# Shaping a minibinder for tetrahydropyridine dicarboxylate N-acetyltransferase

Our target was 2,3,4,5-tetrahydropyridine-2,6-dicarboxylate N-acetyltransferase, represented by this sequence: MAQERFSNWQPPVFDERGMTKWMWMCQHRQNLKLGPLCDIGAFTYINAKEGVEIGERAQIGSHCSIYSVSTIDEKKGRVVIGKNARVGSHSVIMPGVSIGENAVVGAMSFVNADIPAGSVAVGCPARVIKKN

The starting design was this 70-residue minibinder: GESRVEQIERLLEKMKREAKEAAEKGSPNAYLALQLVASYEKLLSMYKQVGADPDDLYDSFKAYYDYLFN

Predicted starting complex, target first:
Amino acid sequence: MAQERFSNWQPPVFDERGMTKWMWMCQHRQNLKLGPLCDIGAFTYINAKEGVEIGERAQIGSHCSIYSVSTIDEKKGRVVIGKNARVGSHSVIMPGVSIGENAVVGAMSFVNADIPAGSVAVGCPARVIKKN
Amino acid sequence: GESRVEQIERLLEKMKREAKEAAEKGSPNAYLALQLVASYEKLLSMYKQVGADPDDLYDSFKAYYDYLFN
């Protein structure tokens, strides 16, 4: 079946500063891996120095911050946002965090620990409030 | 010296003033800059709540500021 193949999704095109036409930005974009049909909101900032993977159909809200490095503590680690995961607007994802497949992170969440697949997490710092 | 929180607060205040001045001159980026300031005020509040060091927040804010005004 080719129905999903006829979507008009295309990989983002970045200007010389790492900005896309949808007004989200990625630094070290050579280390960013995007699955098809993912959606990233305006003013989201991604630092992919240590790698960021955003899975197929993942939805990232506007004004999110996704960091694979922390410049102060020199914390670093690949960030993985799983297939179909949803991250609410104004959320922060810290280095080394994995957000599991189908997980939901509520808006204005500060995520400094892994979020299990299929779970719902909210808050600052984010806590899992529902597991599937 | 000035803490990173104080540095960010000072830059947010500065950018807010500059964005308002840009709006008076009809700059196309003034509205986007004001939205950016409001968003970063929220993010700073989150960092304060968890006691996290906001230096990466400064870097990301500066990247957007430079894109809009430089």
């Amino acid at each position: 079946m080719a129905q999903e193949r006829f979507s008009n999704w295309q990989p983002p095109v970045f200007d010389e500063r790492g900005m896309t036409k949808w007004m989200w930005m990625c630094q070290h974009r050579q280390n960013l891996k995007l699955g098809p049909l993912c959606d990233i909101g305006a003013f989201t900032y991604i630092n992919a120095k240590e790698g960021v993977e955003i899975g197929e159909r993942a939805q990232i809200g506007s004004h999110c911050s996704i960091y694979s490095v922390s410049t102060i503590d020199e914390k670093k680690g690949r960030v993985v946002i799983g297939k179909n995961a949803r991250v609410g607007s104004h959320s922060v994802i810290m280095p080394g965090v994995s957000i599991g497949e189908n997980a939901v992170v509520g808006a204005m969440s500060f995520v400094n620990a892994d979020i299990p697949a299929g779970s719902v997490a909210v808050g600052c710092p984010a806590r899992v409030i529902k597991k599937n | 010296g000035e803490s990173r929180v104080e540095q960010i607060e000072r830059l947010l205040e500065k950018m807010k003033r500059e964005a308002k001045e840009a709006a008076e001159k009809g700059s196309p980026n003034a509205y986007l800059a004001l939205q950016l300031v409001a968003s970063y005020e929220k993010l700073l509040s989150m960092y304060k709540q968890v006691g996290a060091d906001p230096d990466d927040l400064y870097d990301s804010f500066k990247a957007y500021y430079d894109y809009l005004f430089n």

Let's begin with the site, a face of target strands and loops. Binder helix 2 ran from target F43, past H63 and H90, to a nonpolar patch around F110 and C124. Helix 3 lay across target Y67, Y45 and M25 and reached toward R17.

The structures and effects on binding were all computed, so take them as plausible guesses rather than measurements. Each design was made from, and compared with, the best so far, which I'll call the working design.

## Helix 2 along the target's strands

The first design combined V50L and N70S. Binder V50 had rested against target F110, C124 and P125, while the backbone of the terminal N70 hydrogen-bonded to target R17. The predicted consequence was greatly weakened binding. S70 still bonded to R17, but L50 left P125, and binder M46 and Y47 lost some packing. Helix 2 may have shifted, though neither mutation could be blamed alone.

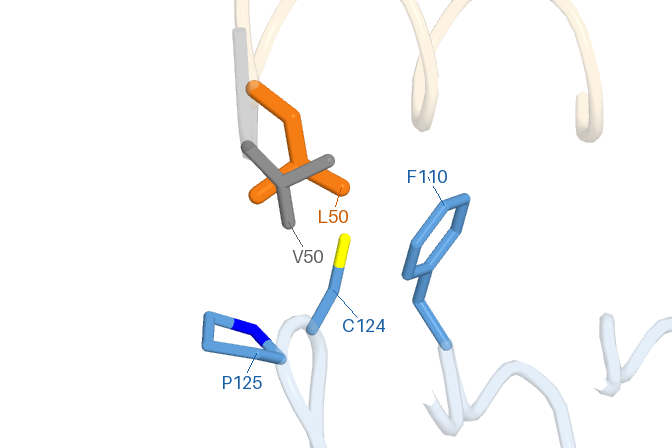
V50L beside target F110, C124 and P125, with the old side chain gray, the new one orange and target residues blue. Here and below, any dashes link polar atoms that lie close in one sampled model; a bond that most other predictions lack is treated as absent in the text.

Next came L36T and K42T in helix 2, where the old side chains leaned on target F43 and M108, respectively. As modeled, the pair appeared to impair binding. Both threonines only grazed those partners, and binder S39 lost its hydrogen bond to target H90. Threonine was probably too short at one or both positions.

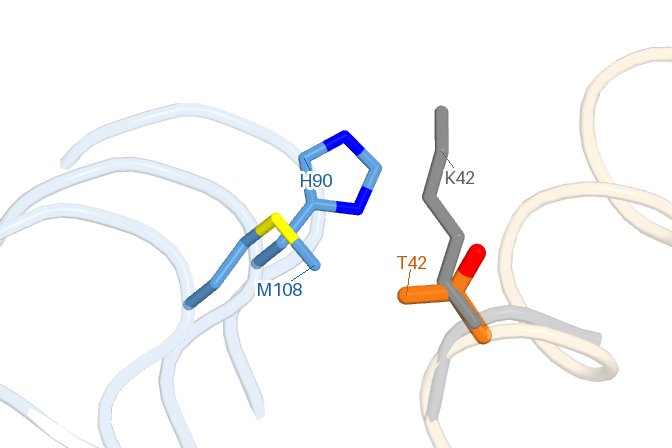
K42T with target H90 and M108.

L43H changed a helix 2 leucine that had only brushed target H63, S65, H90 and V92. As a result, a great deal of predicted affinity was gained, and this became the working design. Histidine hydrogen-bonded to S65 and to the backbones of H63 and H90, and sat against V92. Its ring can both donate and accept hydrogen bonds, so it likely satisfied polar groups that leucine could not.

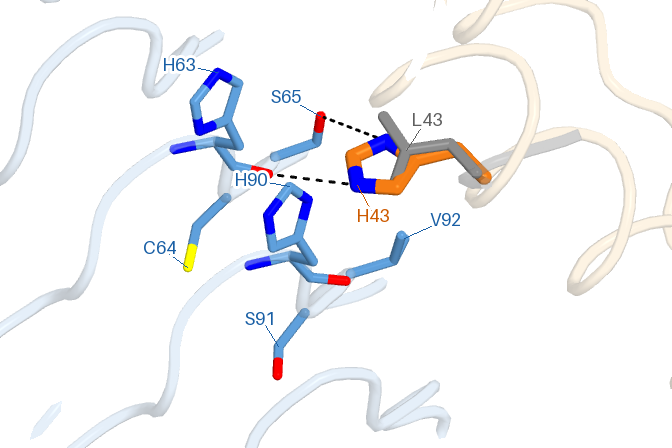
L43H among target H63, S65, H90 and V92.

## Helix 3 beside target M25 and Y45

On helix 3, A63S added a hydroxyl to an alanine touching target M25. The computed consequence was preserved binding, and the mutation was not kept. Serine touched the same methionine, apparently finding no use for its hydroxyl.

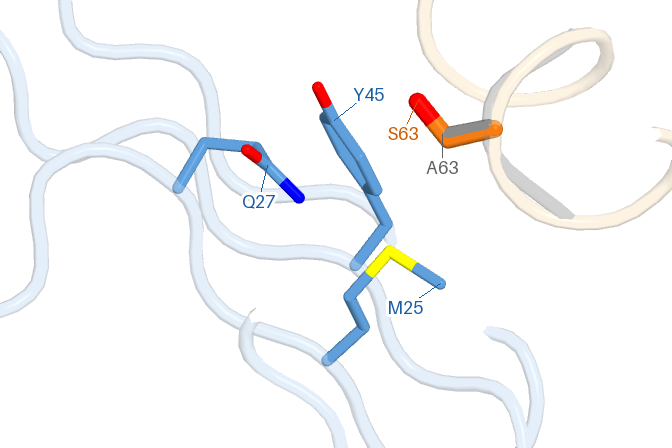
A63S near target M25, Q27 and Y45.

That alanine changed again in A63Y, together with L57T at a helix 3 leucine that hardly reached target Y67. In the model, these mutations appeared to impair binding. Tyrosine spread over target M25, Q27 and Y45, while T57 stayed marginal. The wider contact did not explain the loss; perhaps the ring fitted awkwardly, or threonine made a poorer helix.

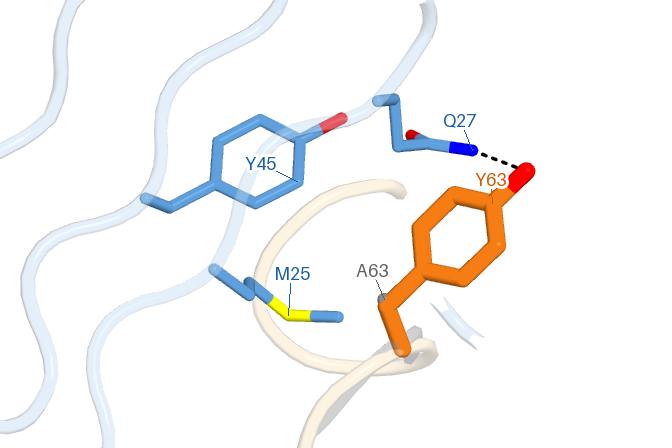
A63Y near target M25, Q27 and Y45.

Now consider S60W. This helix 3 serine had nestled against target Y45 and Y67, hydrogen-bonding to the latter. With the mutation, much predicted affinity was lost. Tryptophan kept Y45 and bonded to the backbone of target F43, but left Y67. Binder H43 also came off target V92, and binder D55 off target T71 and I72, suggesting that the large ring changed how the binder sat.

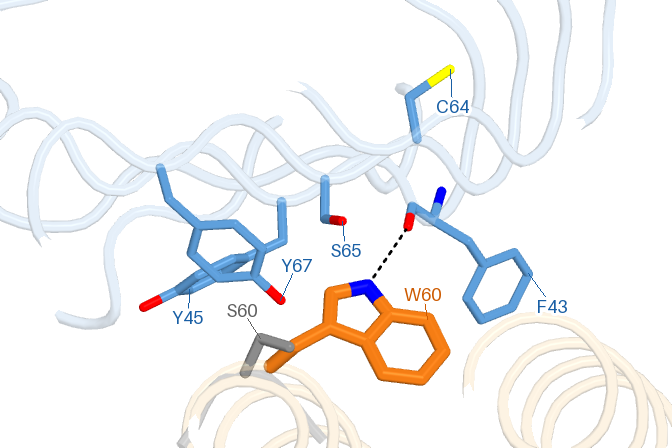
S60W among target F43, Y45, S65 and Y67.

## The edges of the interface

K42M, Q49W and Y67Q arrived together. On helix 2, K42 had touched target H90 and M108, and Q49 had packed against target C124 and bonded to its backbone. On helix 3, the binder's Y67 had bonded to target D15 and lain against R17 and M19. The predicted consequence was severely weakened binding. The binder could no longer be placed reliably, so I cannot describe new contacts or single out a cause.

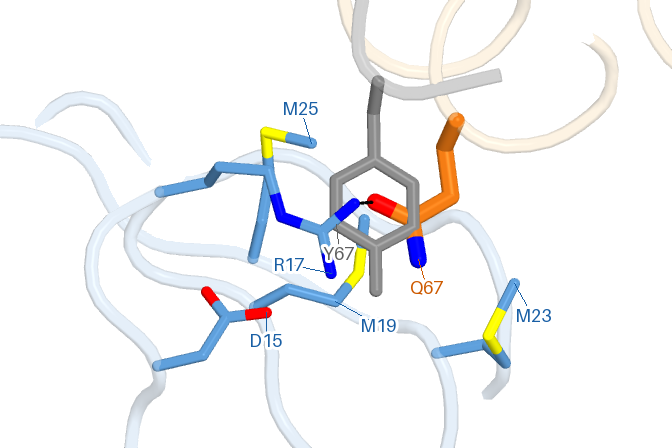
Binder Y67Q with target D15, R17 and M19.

D53E lengthened a loop residue touching target I72, while A63N replaced the alanine on target M25. The modeled pair appeared to leave binding unaffected and was not carried forward. E53 stayed on I72, and N63 added packing and a hydrogen bond with target Y45. Binder Y67 stopped packing against target R17, which may have offset that addition.

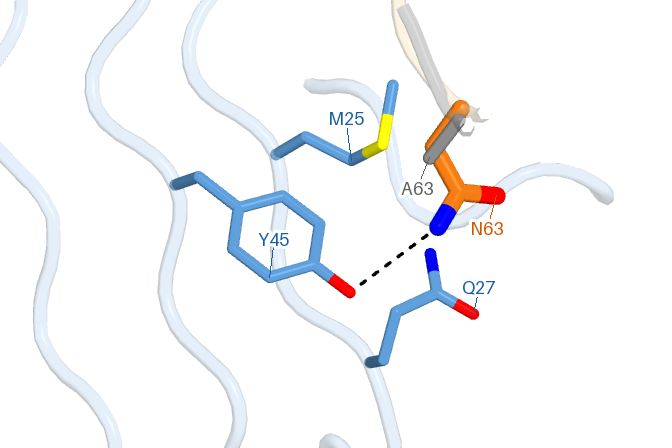
A63N beside target M25, Q27 and Y45.

## Both helices around target Y67

S60V put valine in place of the serine against target Y45 and Y67. As a result, predicted affinity fell sharply. Valine touched both rings without the hydrogen bond, and binder D66 lost its backbone bond to target R17. I suspect that a branched side chain was too wide for this close approach.

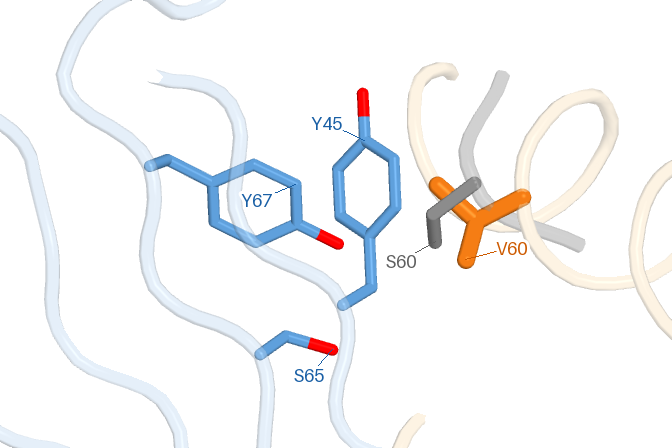
S60V with target Y45, S65 and Y67.

Y47L replaced a helix 2 tyrosine lying on target V92 and F110. The computed consequence was much weaker binding. Leucine scarcely reached F110, binder H43 lost its bond to the backbone of target H90, and binder V50 left target P125. The aromatic ring probably provided reach and helped seat its neighbors.

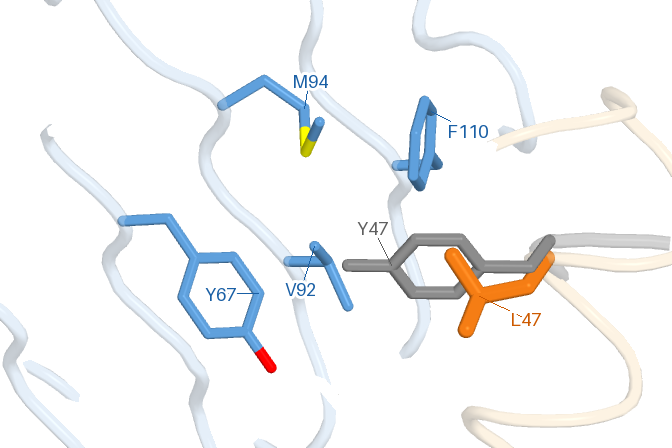
Y47L among target Y67, V92, M94 and F110.

Then came L57P, D59E and A63Y, all in helix 3. L57 and D59 had only skimmed target Y67 and T71, respectively, while A63 met target M25. When modeled, this combination appeared to impair binding heavily. P57 and E59 remained peripheral, while Y63 covered target M25, Q27 and Y45 and bonded to the backbone of R17. Proline tends to disrupt helices, making it a plausible cause, but its effect was not isolated.

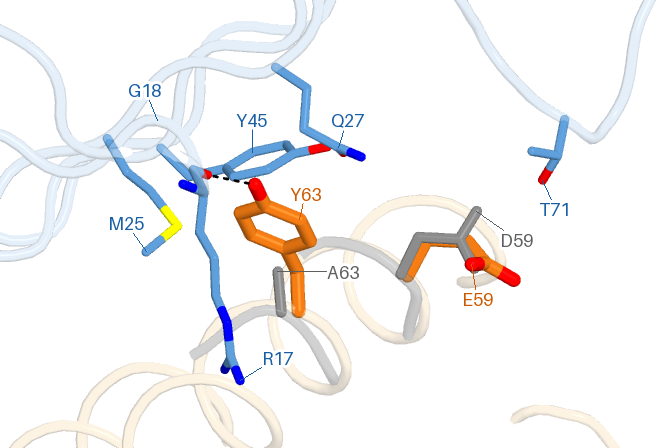
A63Y and D59E with target R17, M25, Q27, Y45 and T71.

Another helix 3 design combined D59N, S60A and Y64M. D59 had grazed target T71, and S60 had bonded to target Y67. Y64 had packed among target M19, M25, F43 and Y45, bonding to the backbones of M23, M25 and T44. Predicted affinity was neither gained nor lost, so the working design stood. N59 had no lasting contact, A60 kept both target tyrosines, and M64 kept M19, M25 and F43. Nonpolar packing apparently sufficed without the old hydrogen bonds.

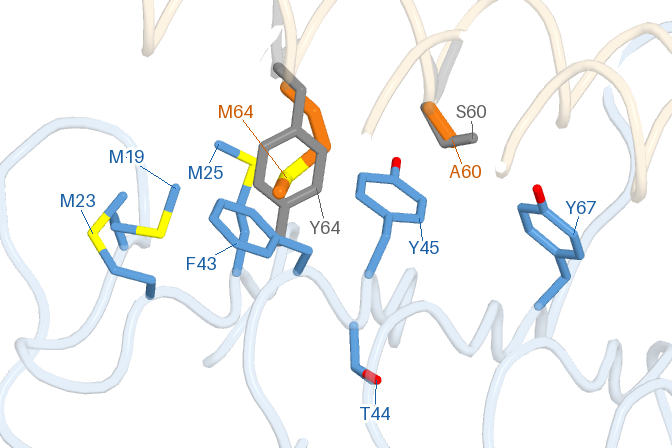
Y64M and S60A with target M19, M25, F43, Y45 and Y67.

S60A then appeared with Q49K and F61L. S60 had sat on the target's two tyrosines and Q49 on target C124, while F61 in helix 3 had no stable target partner. The predicted consequence was strengthened binding, and all three mutations joined L43H in the working design. K49 reproduced glutamine's packing and backbone bond, A60 touched both tyrosines, and L61 stayed off the target. These contacts left the gain unexplained, though alanine's preference for helices or altered packing within the binder might have contributed.

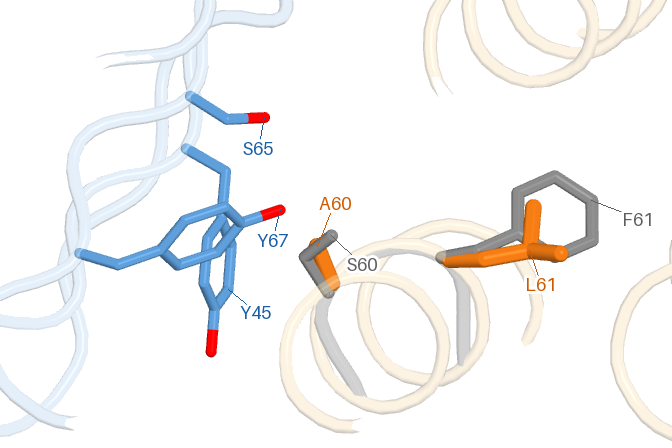
S60A and F61L with target Y45, S65 and Y67.

## The patch around target F43

L36F and Y64R changed the helix 2 leucine on target F43 and the helix 3 tyrosine among target M19, M25, F43, T44 and Y45. In the model they appeared to leave binding unaffected, and neither was kept. F36 stayed on F43, while R64 touched M25 and bonded to the target backbone at M23, F43 and T44. Binder Q35 picked up target F43 and H63, but binder S39 lost its bond to target H90, so the changes may have balanced.

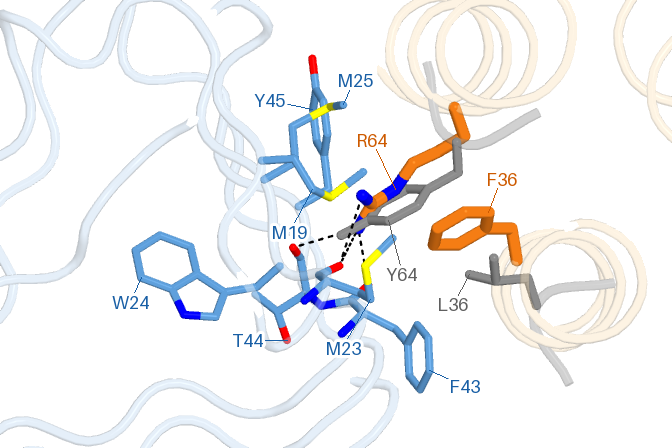
Y64R and L36F near target M23, M25, F43 and T44.

What about Y64M alone, replacing that same tyrosine with its packing and backbone bonds? Computed affinity was neither gained nor lost, and the tyrosine stayed. Methionine touched target M25 and F43 without hydrogen bonds. Such bonds replace bonds to water, so their net value here may have been small.

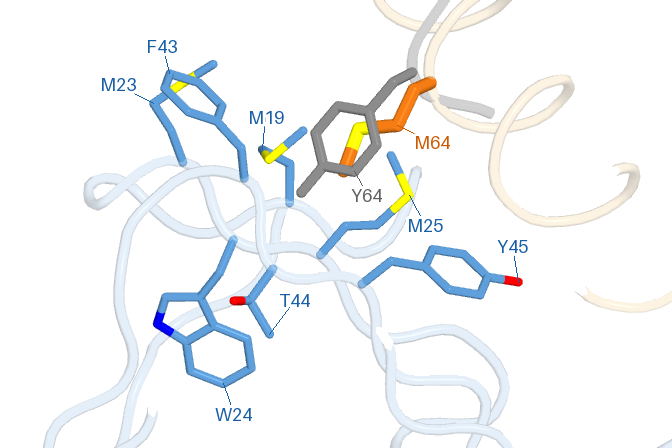
Y64M near target M19, M25, F43 and Y45.

A60W replaced the alanine now resting on target Y45 and Y67. The predicted consequence was greatly weakened binding. Tryptophan reached target Y45, H63, S65 and the backbone of F43, but binder Y47 left target M94, and binder K49 lost its bond to target C124. Once again, bulk here seemed to disturb contacts on the other helix.

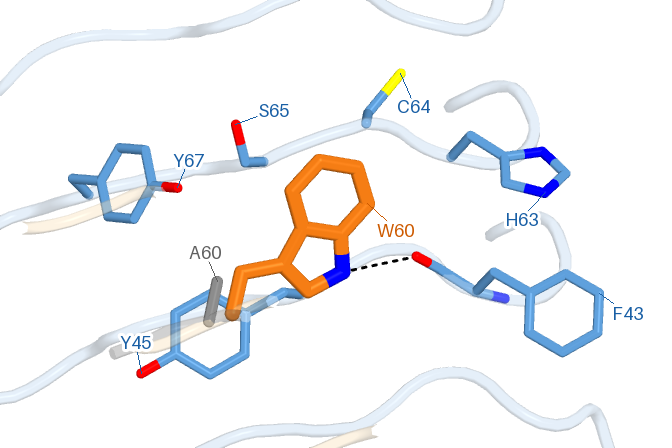
A60W among target F43, Y45, H63, S65 and Y67.

L32Y, at a helix 2 leucine touching target F43, was paired with Y64M, at the tyrosine among the target's methionines. As modeled, the pair appeared to enhance binding, and it became the working design. Y32 spanned target M23 and F43, M64 met target M19, M25 and Y45, and binder Q35 engaged target F43 and H63. Since Y64M alone had been neutral, L32Y likely supplied the gain, perhaps by covering more nonpolar surface, although it may have needed the methionine nearby.

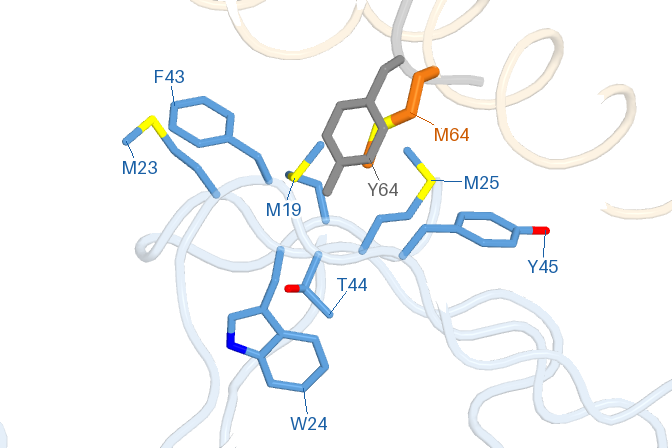
Y64M with target M19, M23, M25, F43 and Y45.

## Helix 2 beside target F110

V50L, on its own, enlarged the valine against target F110, C124 and P125. As a result, predicted affinity was essentially unchanged, and valine was retained. Leucine held the same partners, though binder K49 stopped packing on C124. The earlier loss with V50L may therefore have reflected N70S, the pairing, or the different surrounding sequence.

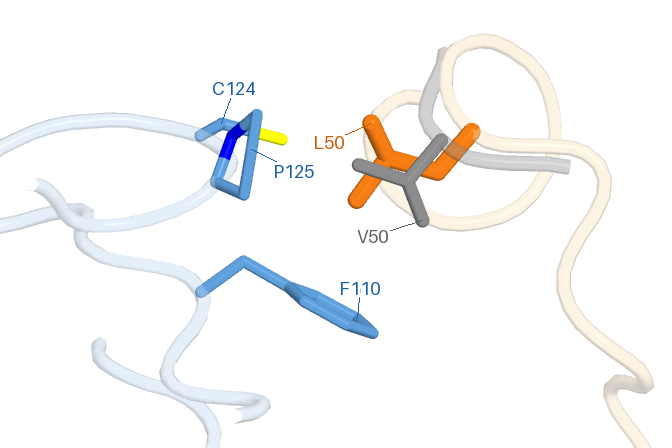
V50L beside target F110, C124 and P125.

## The interface as a whole

The best design carried L32Y, L43H, Q49K, S60A, F61L and Y64M. It was predicted to bind far better than the start, with a confidently modeled interface.

Here is its sequence: GESRVEQIERLLEKMKREAKEAAEKGSPNAYYALQLVASYEKHLSMYKKVGADPDDLYDALKAMYDYLFN

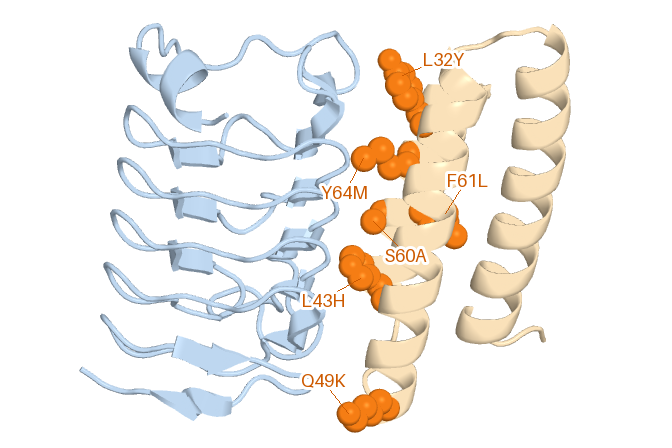
The final complex, with the target pale blue, the binder pale orange and side chains that differ from the start as orange spheres.

So what did this target want? On helix 2, the predictions most clearly favored histidine at binder position 43, bonding to the target backbone at H63 and H90, and tyrosine over leucine at 47, against target F110. They also favored tyrosine at 32 across target M23 and F43, at least alongside binder M64. Binder M46 and V50 supplied nonpolar cover around target F110 and C124, with lysine or glutamine at 49 bonding to the C124 backbone.

On helix 3, the predictions favored a very small residue, alanine or serine, at binder position 60, facing target Y45 and Y67. Position 64 accepted tyrosine or methionine, and 63 tolerated small polar residues. Binder Y67 held the edge at target D15 and R17.

The clearest things to avoid, by these predictions, were valine or tryptophan at binder position 60 and leucine at 47. Threonines at 36 and 42, threonine or proline at 57, tyrosine at 63, and the K42M, Q49W and Y67Q set also deserved caution, though they were tried only in combinations. Overall, the predictions favored side chains that suited the local space and chemistry while leaving their neighbors seated.